User: The target is a DUF4178 domain-containing protein from Actinomycetes.

Target sequence: MPAEEPLTRASFRKLSRISTPEPMPRLPTRRWTDAEWARLRLGHKARRMKGKWQVFAEDETVYVHRSWTGHGVFEACLEEDPEGGWRIASAVVESDPERYRSRGPEFASVTLELVLSSVVLGEPAEELWARYAELLES

Starting minibinder: DEREELFLRFFERLMDRDEGSSDEDIIALLRKLGLSPKDFRKLAKKILKDYGYDDEKEINEFFEKFKKLADAVQEKR

All structures and binding effects here are computed estimates that still need testing by experiment. Where does the F11M/Y53W/K65N variant land relative to the starting design?

Model: Far below it, by prediction. Binder Tyr53 hydrogen-bonds to the backbone of target Arg48, whereas Trp53 bonds to that of Ser67 and loses touch with target Arg47 and Trp68. Binder Met11 trades target Met49 for Thr69, and Asn65 removes a positive charge near target Lys50. Poorer packing may outweigh that relief, but no single mutation can be blamed. The starting design remains the current lead.

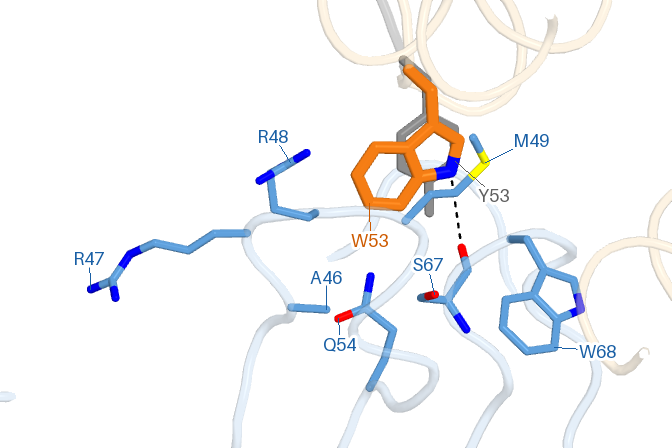
Y53W near target Arg48, Met49 and Ser67, with the old binder overlaid on the new pose, the old side chain gray, the new orange and target residues blue. Dashes in these pictures mark polar contacts in a single prediction; the discussion ignores those that don't recur across predictions.

User: What does E12H/D16Y/E19V do to the modelled strength of the complex?

Model: It is predicted to weaken it greatly. Binder Glu12, Asp16 and Glu19 form salt bridges with the target's basic patch at Lys52 and Arg66, and these mutations remove those acids. Lost charge pairing is a plausible cause, though the variant cannot be placed reliably enough to describe new contacts.

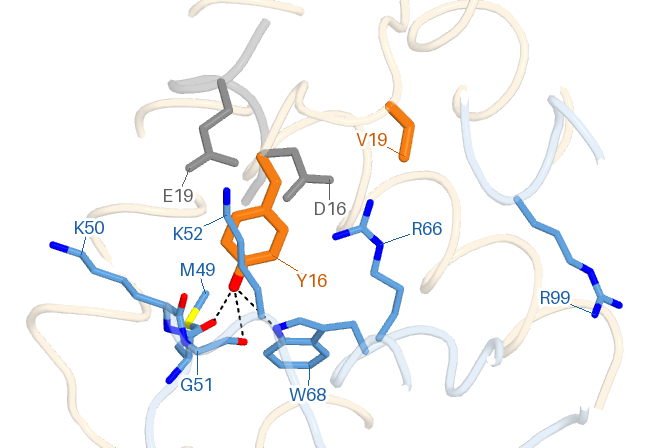
D16Y and E19V near target Lys52 and Arg66.

User: Would the binder be expected to bind better or worse after R9K/M15Q/E19Q/Y51K?

Model: Worse, the predictions suggest. Binder Lys9 loses the salt bridge to target Glu98, and Gln19 loses the one to target Lys52. Binder Gln15 gains hydrogen bonds, and Lys51 bonds to the backbone of target Ser67 and Trp68, but these apparently do not offset the losses.

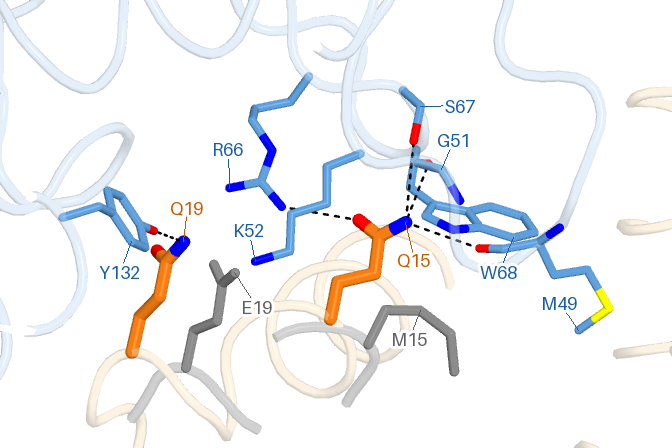
M15Q and E19Q near target Lys52, Arg66 and Tyr132.

User: Is the predicted effect of F11A/D16N/Y53W on affinity positive, negative, or null?

Model: Positive in the predictions, so this becomes the current lead. Binder Ala11 still touches target Trp68, and Asn16 rests against target Lys52 without the former salt bridges. Binder Trp53 now covers target Arg47, Arg48, Met49 and Trp68, while binder Glu12 and Met15 also reach that tryptophan. Y53W fares differently alongside F11M/K65N, so perhaps the small alanine leaves room for the surrounding side chains to settle.

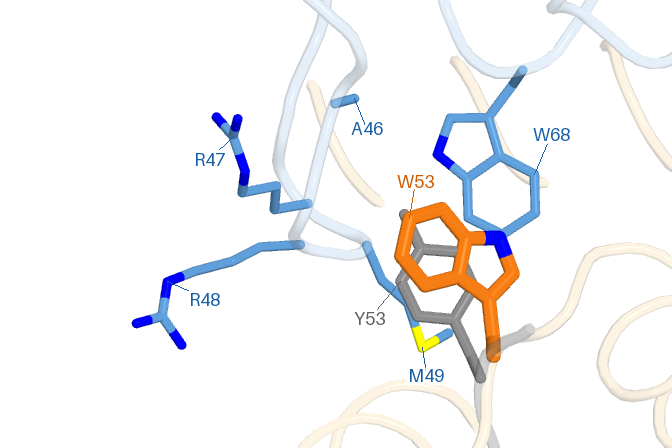
Y53W near target Arg47, Arg48, Met49 and Trp68.

User: If we make E5K/N16H/D18Q/S21E, do we lose predicted affinity?

Model: Yes, computed affinity falls. Binder Lys5 gives up a salt bridge to target Lys14 and a hydrogen bond to His71. Binder Gln18 swaps a salt bridge with target Lys52 for contact with Arg101, which position 21 only grazes before and after. Binder His16 adds bonds to the target backbone, but the lost acids seem to matter more.

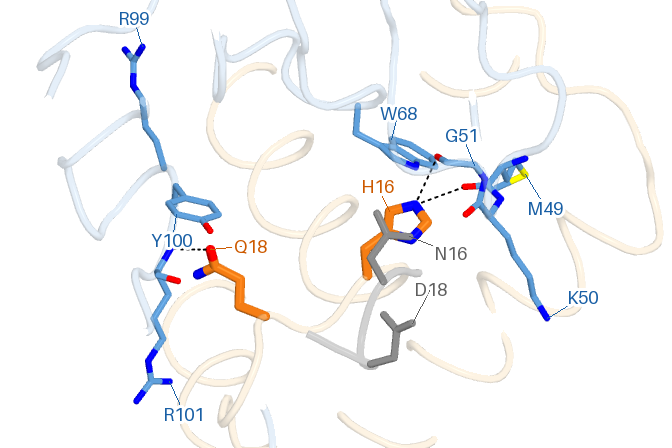
N16H and D18Q near target Lys50, Gly51 and Arg101.

User: Where does L8Y/M15V/E61W/K65Q land relative to the current lead?

Model: It is predicted to land below it. Binder Tyr8 reaches target Arg13 and Lys14 but leaves Thr69, and the shorter Val15 no longer meets target Met49. Binder Trp61 lies against target Lys50 where glutamate forms a salt bridge. Gln65 removes a binder charge that could repel that lysine, apparently too little compensation.

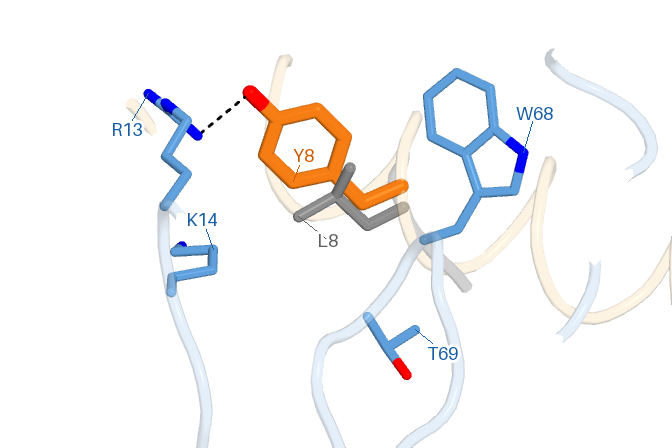
L8Y near target Arg13, Lys14, Trp68 and Thr69.

User: What does M15L/D18E/D50E/Y51K do to the computed strength of the complex?

Model: It is predicted to strengthen it, making this the current lead. Binder Lys51 exchanges tyrosine's contact with target Arg13 for a place along Trp68, bonding to the backbone of Ser67 and Trp68. Lysine suits such a site, with a nonpolar stem and a tip that donates hydrogen bonds. Binder Leu15 keeps target Met49 and Trp68, Glu18 keeps the salt bridge to target Lys52, and binder Glu50 stays peripheral. Y51K also appears in an earlier losing variant, so the credit belongs to the combination.

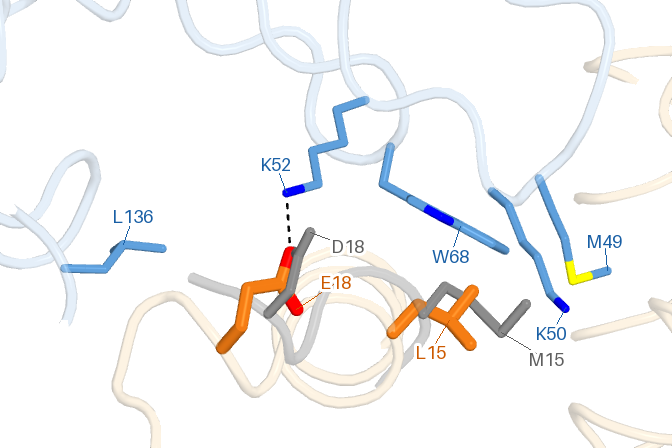
M15L and D18E near target Met49, Lys52 and Trp68.

User: Should we expect better or worse binding after R9N/L15Y/N16W?

Model: Worse, as modelled. Binder Asn9 cannot keep arginine's salt bridge to target Glu98. Binder Tyr15 and Trp16 add contact with target Lys50 and Trp68 respectively, yet binder Trp53 slips off target Arg47. The extra aromatic bulk does not appear to repay those losses.

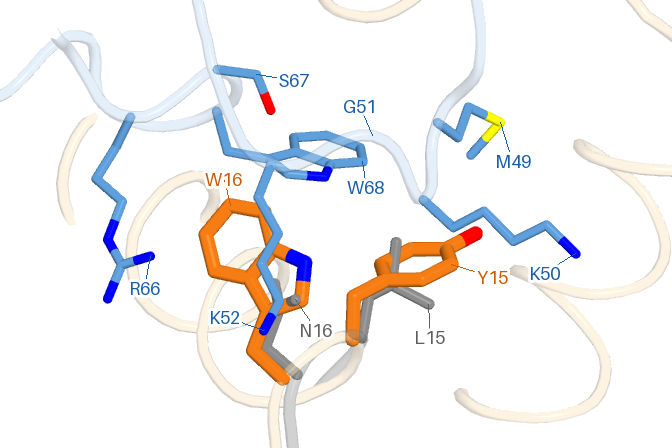
N16W and L15Y near target Met49, Lys52 and Trp68.

User: Is the computed effect of R9K/A11P/W53L/E58G on affinity positive, negative, or null?

Model: Strongly negative, by prediction, with no dependable binding arrangement. In the current lead, binder Trp53 and Glu58 cover target Arg48 and Met49, a surface that leucine and glycine would struggle to fill. Proline at binder position 11 may distort the first helix, and Lys9 may miss target Glu98. These possibilities cannot be separated.

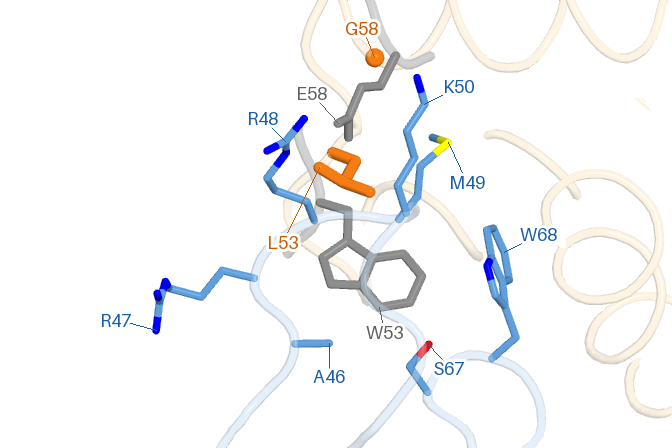
W53L and E58G near target Arg48, Met49 and Trp68, with the variant overlaid on the earlier design's pose.

User: If we make L15M/N16Q/E50S, do we lose modelled affinity?

Model: Yes, it is predicted to fall. Binder Met15 adds target Lys50, Gln16 hydrogen-bonds to target Arg66, Ser67 and nearby backbone, and Ser50 meets target Arg13. Those gains do not explain the result. Losses elsewhere might, including binder Phe7 against target Trp68 and the salt bridge from binder Arg13 to target Glu98.

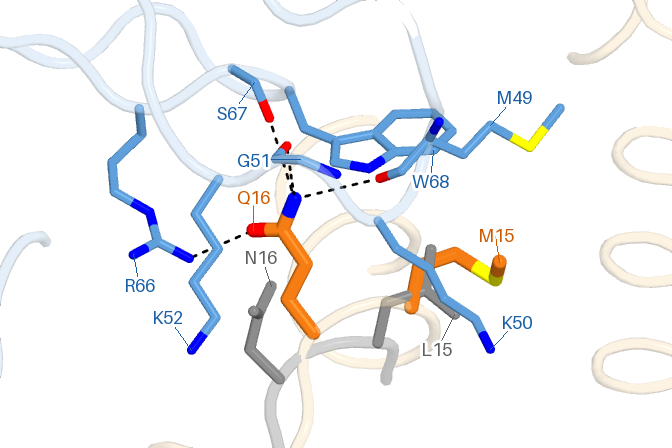
N16Q and L15M near target Met49, Arg66 and Ser67.

User: Where does the L8D/R9N/E19F variant land against the current lead?

Model: Far below it in the predictions, and its placement is too uncertain to read. Binder Asp8 puts a charge where leucine lies against target Trp68 and Thr69. The other mutations remove the charges that pair binder Arg9 with target Glu98, and binder Glu19 with target Lys52 and Arg66. Both packing and charge pairing probably suffer.

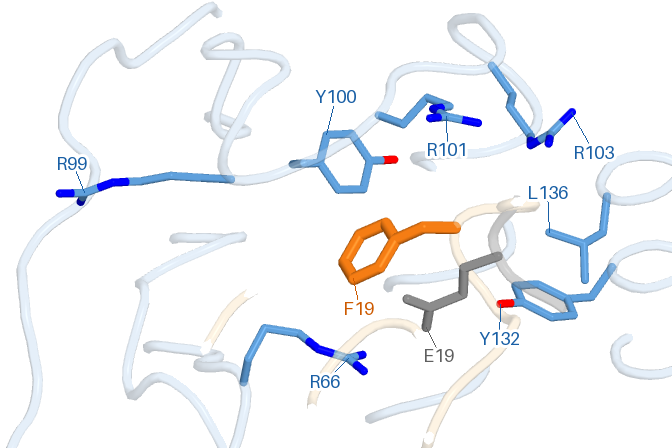
E19F near target Arg66, Arg103 and Tyr132.

User: What does E12Q/R13W/E18I do to the predicted strength of the complex?

Model: It weakens the modelled complex greatly. Binder Gln12 still hydrogen-bonds to the target backbone, but has no charge to pair with target Arg66. Binder Trp13 leaves target Glu98 for Arg101, and Ile18 leaves target Lys52 for Arg66. Each mutation replaces a salt bridge with neutral contact, seemingly a poor trade on this charged surface.

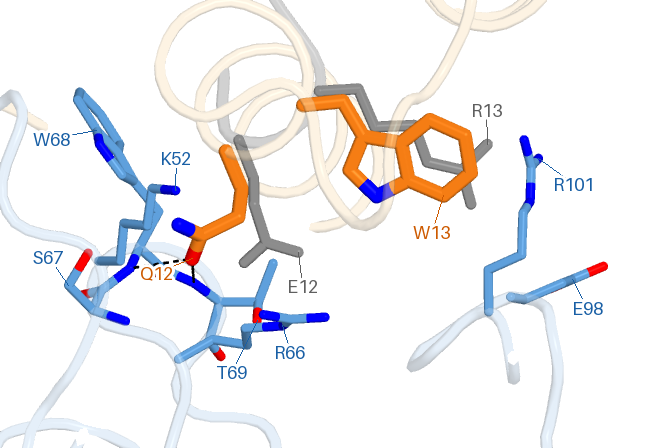
E12Q and R13W near target Arg66, Thr69, Glu98 and Arg101.

User: Would modelled binding be better or worse after E5D/R9P/E18Q/E19N?

Model: It is expected to be much worse. Binder Gln18 and Asn19 disengage from the target's basic patch, and the shorter Asp5 loses target His71. Binder Pro9 touches target Thr69 instead of pairing with Glu98. It may also disturb the helix, since binder Glu12 loses its hold on target Thr69.

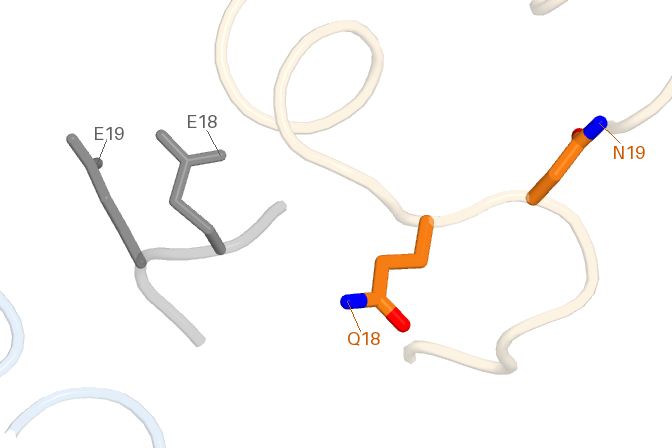
E19N and E18Q, with the old binder overlaid on the new pose and no target residue near enough to draw.

User: Is the expected effect of E4K/E19A/E58N on affinity positive, negative, or null?

Model: Negative, by a large predicted margin. Binder Lys4 loses the salt bridge to target Lys14, Ala19 those to target Lys52 and Arg66, and Asn58 the one to target Arg48. Binder Ala19 keeps its backbone hydrogen bond to target Arg103, which suggests that the missing acidic side chains are the larger issue.

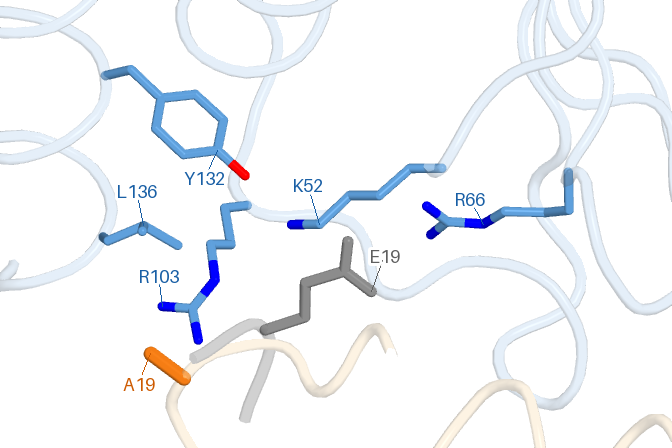
E19A near target Lys52, Arg66, Arg103 and Leu136.

User: If we make E5D/A11M/E12D/F40L, do we lose computed affinity?

Model: Yes, predicted affinity falls sharply. Binder Asp12 keeps the salt bridge to target Arg66 but loses the hydrogen bonds to Thr69, and Asp5 misses target His71. Charge is unchanged, so reach may be what counts. Binder Met11 touches target Trp68 as alanine does, and binder position 40 has no lasting target contact either way.

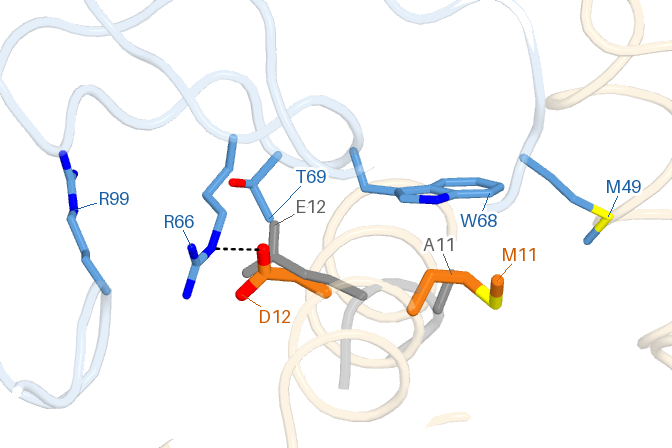
E12D and A11M near target Arg66, Trp68 and Thr69.

User: Where does L8E/E12D/I59L/E64K stand relative to the current lead?

Model: Below it, as computed. Binder Asp12 again pairs with target Arg66 without bonding to Thr69. Binder Glu8 keeps leucine's neighbours but brings a charge beside target Trp68, probably a poorer match. Binder Leu59 only brushes target Met49, where isoleucine sits more closely, and binder position 64 stays out of the interface.

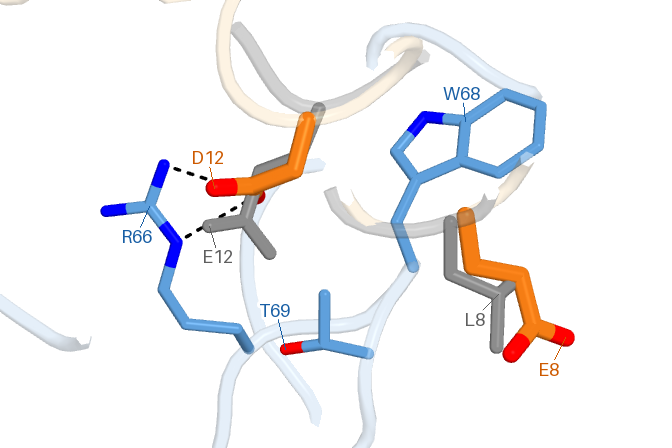
E12D and L8E near target Arg66, Trp68 and Thr69.

User: What does E5N/R13I/E18L/E50Q do to the modelled strength of the complex?

Model: A large weakening is predicted. Binder Asn5 loses target His71, Ile13 loses target Glu98, and Leu18 touches target Lys52 without a salt bridge. Binder position 50 remains marginal, so the vanished polar links are the likelier cause.

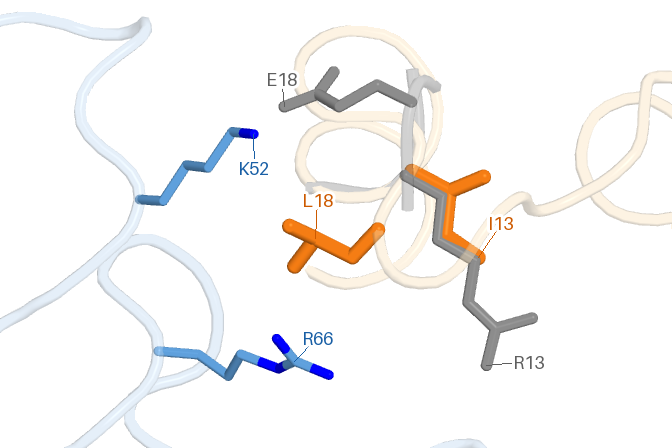
E18L and R13I with target Lys52 and Arg66, the old binder overlaid on the new pose.

User: Would the binder be predicted to bind better or worse after R13H/L15I/K51R/W53K?

Model: Worse, by these estimates. Binder Lys53 retains target Met49 and Trp68 but not the rest of tryptophan's broad footprint. Binder Arg51 brings a like charge close to target Arg13, and binder His13 loses target Glu98. Binder Ile15 keeps leucine's contacts, making it a less obvious contributor.

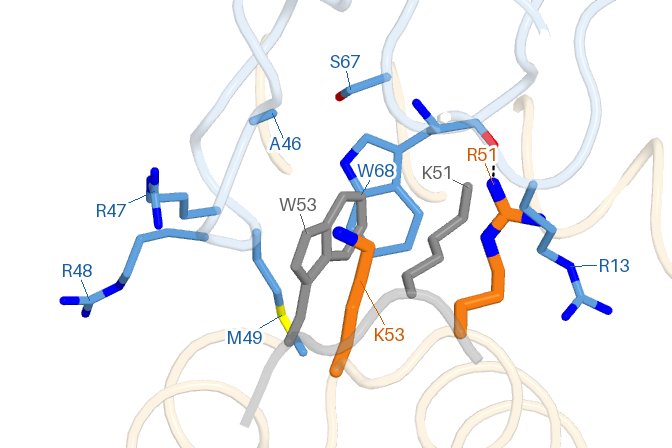
W53K and K51R near target Arg13, Met49 and Trp68.

User: Is the modelled effect of E19M/L48F/K51E on affinity positive, negative, or null?

Model: The prediction is negative. Binder Met19 gives up the salt bridges to target Lys52 and Arg66. Binder Glu51 gains one with target Arg13 but abandons the backbone of Ser67 and Trp68, while binder Phe48 touches the same residues as leucine. The new charge pair seems not to replace what is lost.

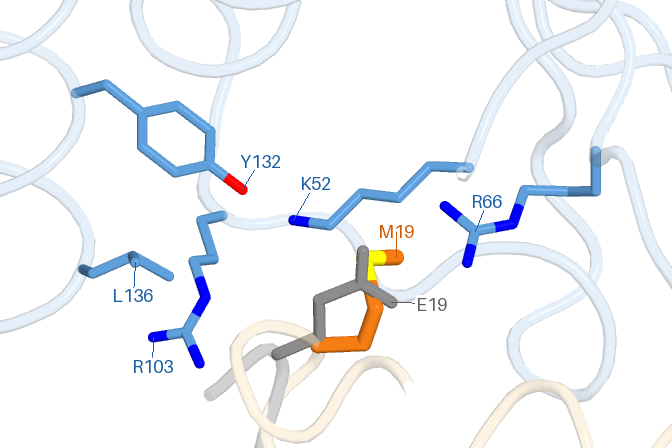
E19M with target Lys52, Arg66 and Arg103.

User: Which design comes out best overall?

Model: The one combining F11A/D16N/Y53W with M15L/D18E/D50E/Y51K. It is predicted to be far better than the start, and its interface is modelled with confidence.

Final sequence: DEREELFLRFAERLLNREEGSSDEDIIALLRKLGLSPKDFRKLAKKILKEKGWDDEKEINEFFEKFKKLADAVQEKR

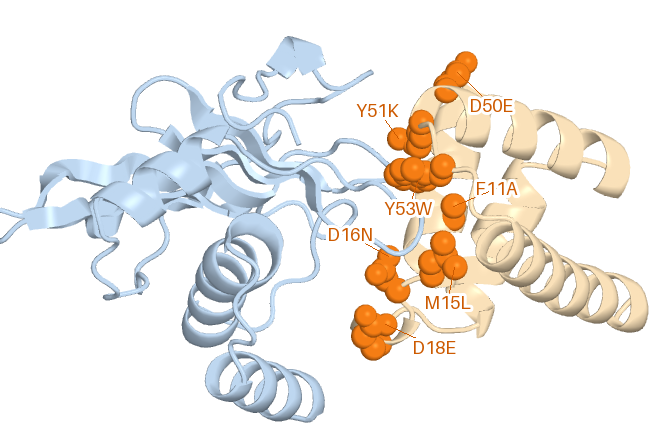
The whole final complex, with the target pale blue, the binder pale orange and side chains that differ from the start as orange spheres.

User: What does this target want from a binder?

Model: The predictions favor nonpolar cover for target Met49 and Trp68, surrounded by matched charges. Because the mutations come in groups, each positional preference is an inference. The cover comes from binder Phe7, Leu8, Leu15, Leu48, Ile59 and Phe62, with a small Ala11 and a broad Trp53. Binder Lys51 adds hydrogen bonds to the backbone of target Ser67 and Trp68, and a modest, neutral Asn16 sits beside target Lys52.

Around that centre, long acidic side chains are favored: binder Glu12 for target Arg66 and Thr69, Glu18 for target Lys52, and Glu19 for target Lys52 and Arg66. Binder Glu4 and Glu5 serve target Lys14 and His71, while binder Glu58 and Glu61 serve target Arg48 and Lys50. Target Glu98 calls for the opposite charge, supplied by binder Arg9 and Arg13.

The predictions disfavor neutralizing or reversing those charges, shortening binder Glu5 or Glu12, putting an acid at position 8, shrinking Trp53, or introducing proline into the first helix. Variants that add bulk or hydrogen bonds while giving up established salt bridges usually fare worse.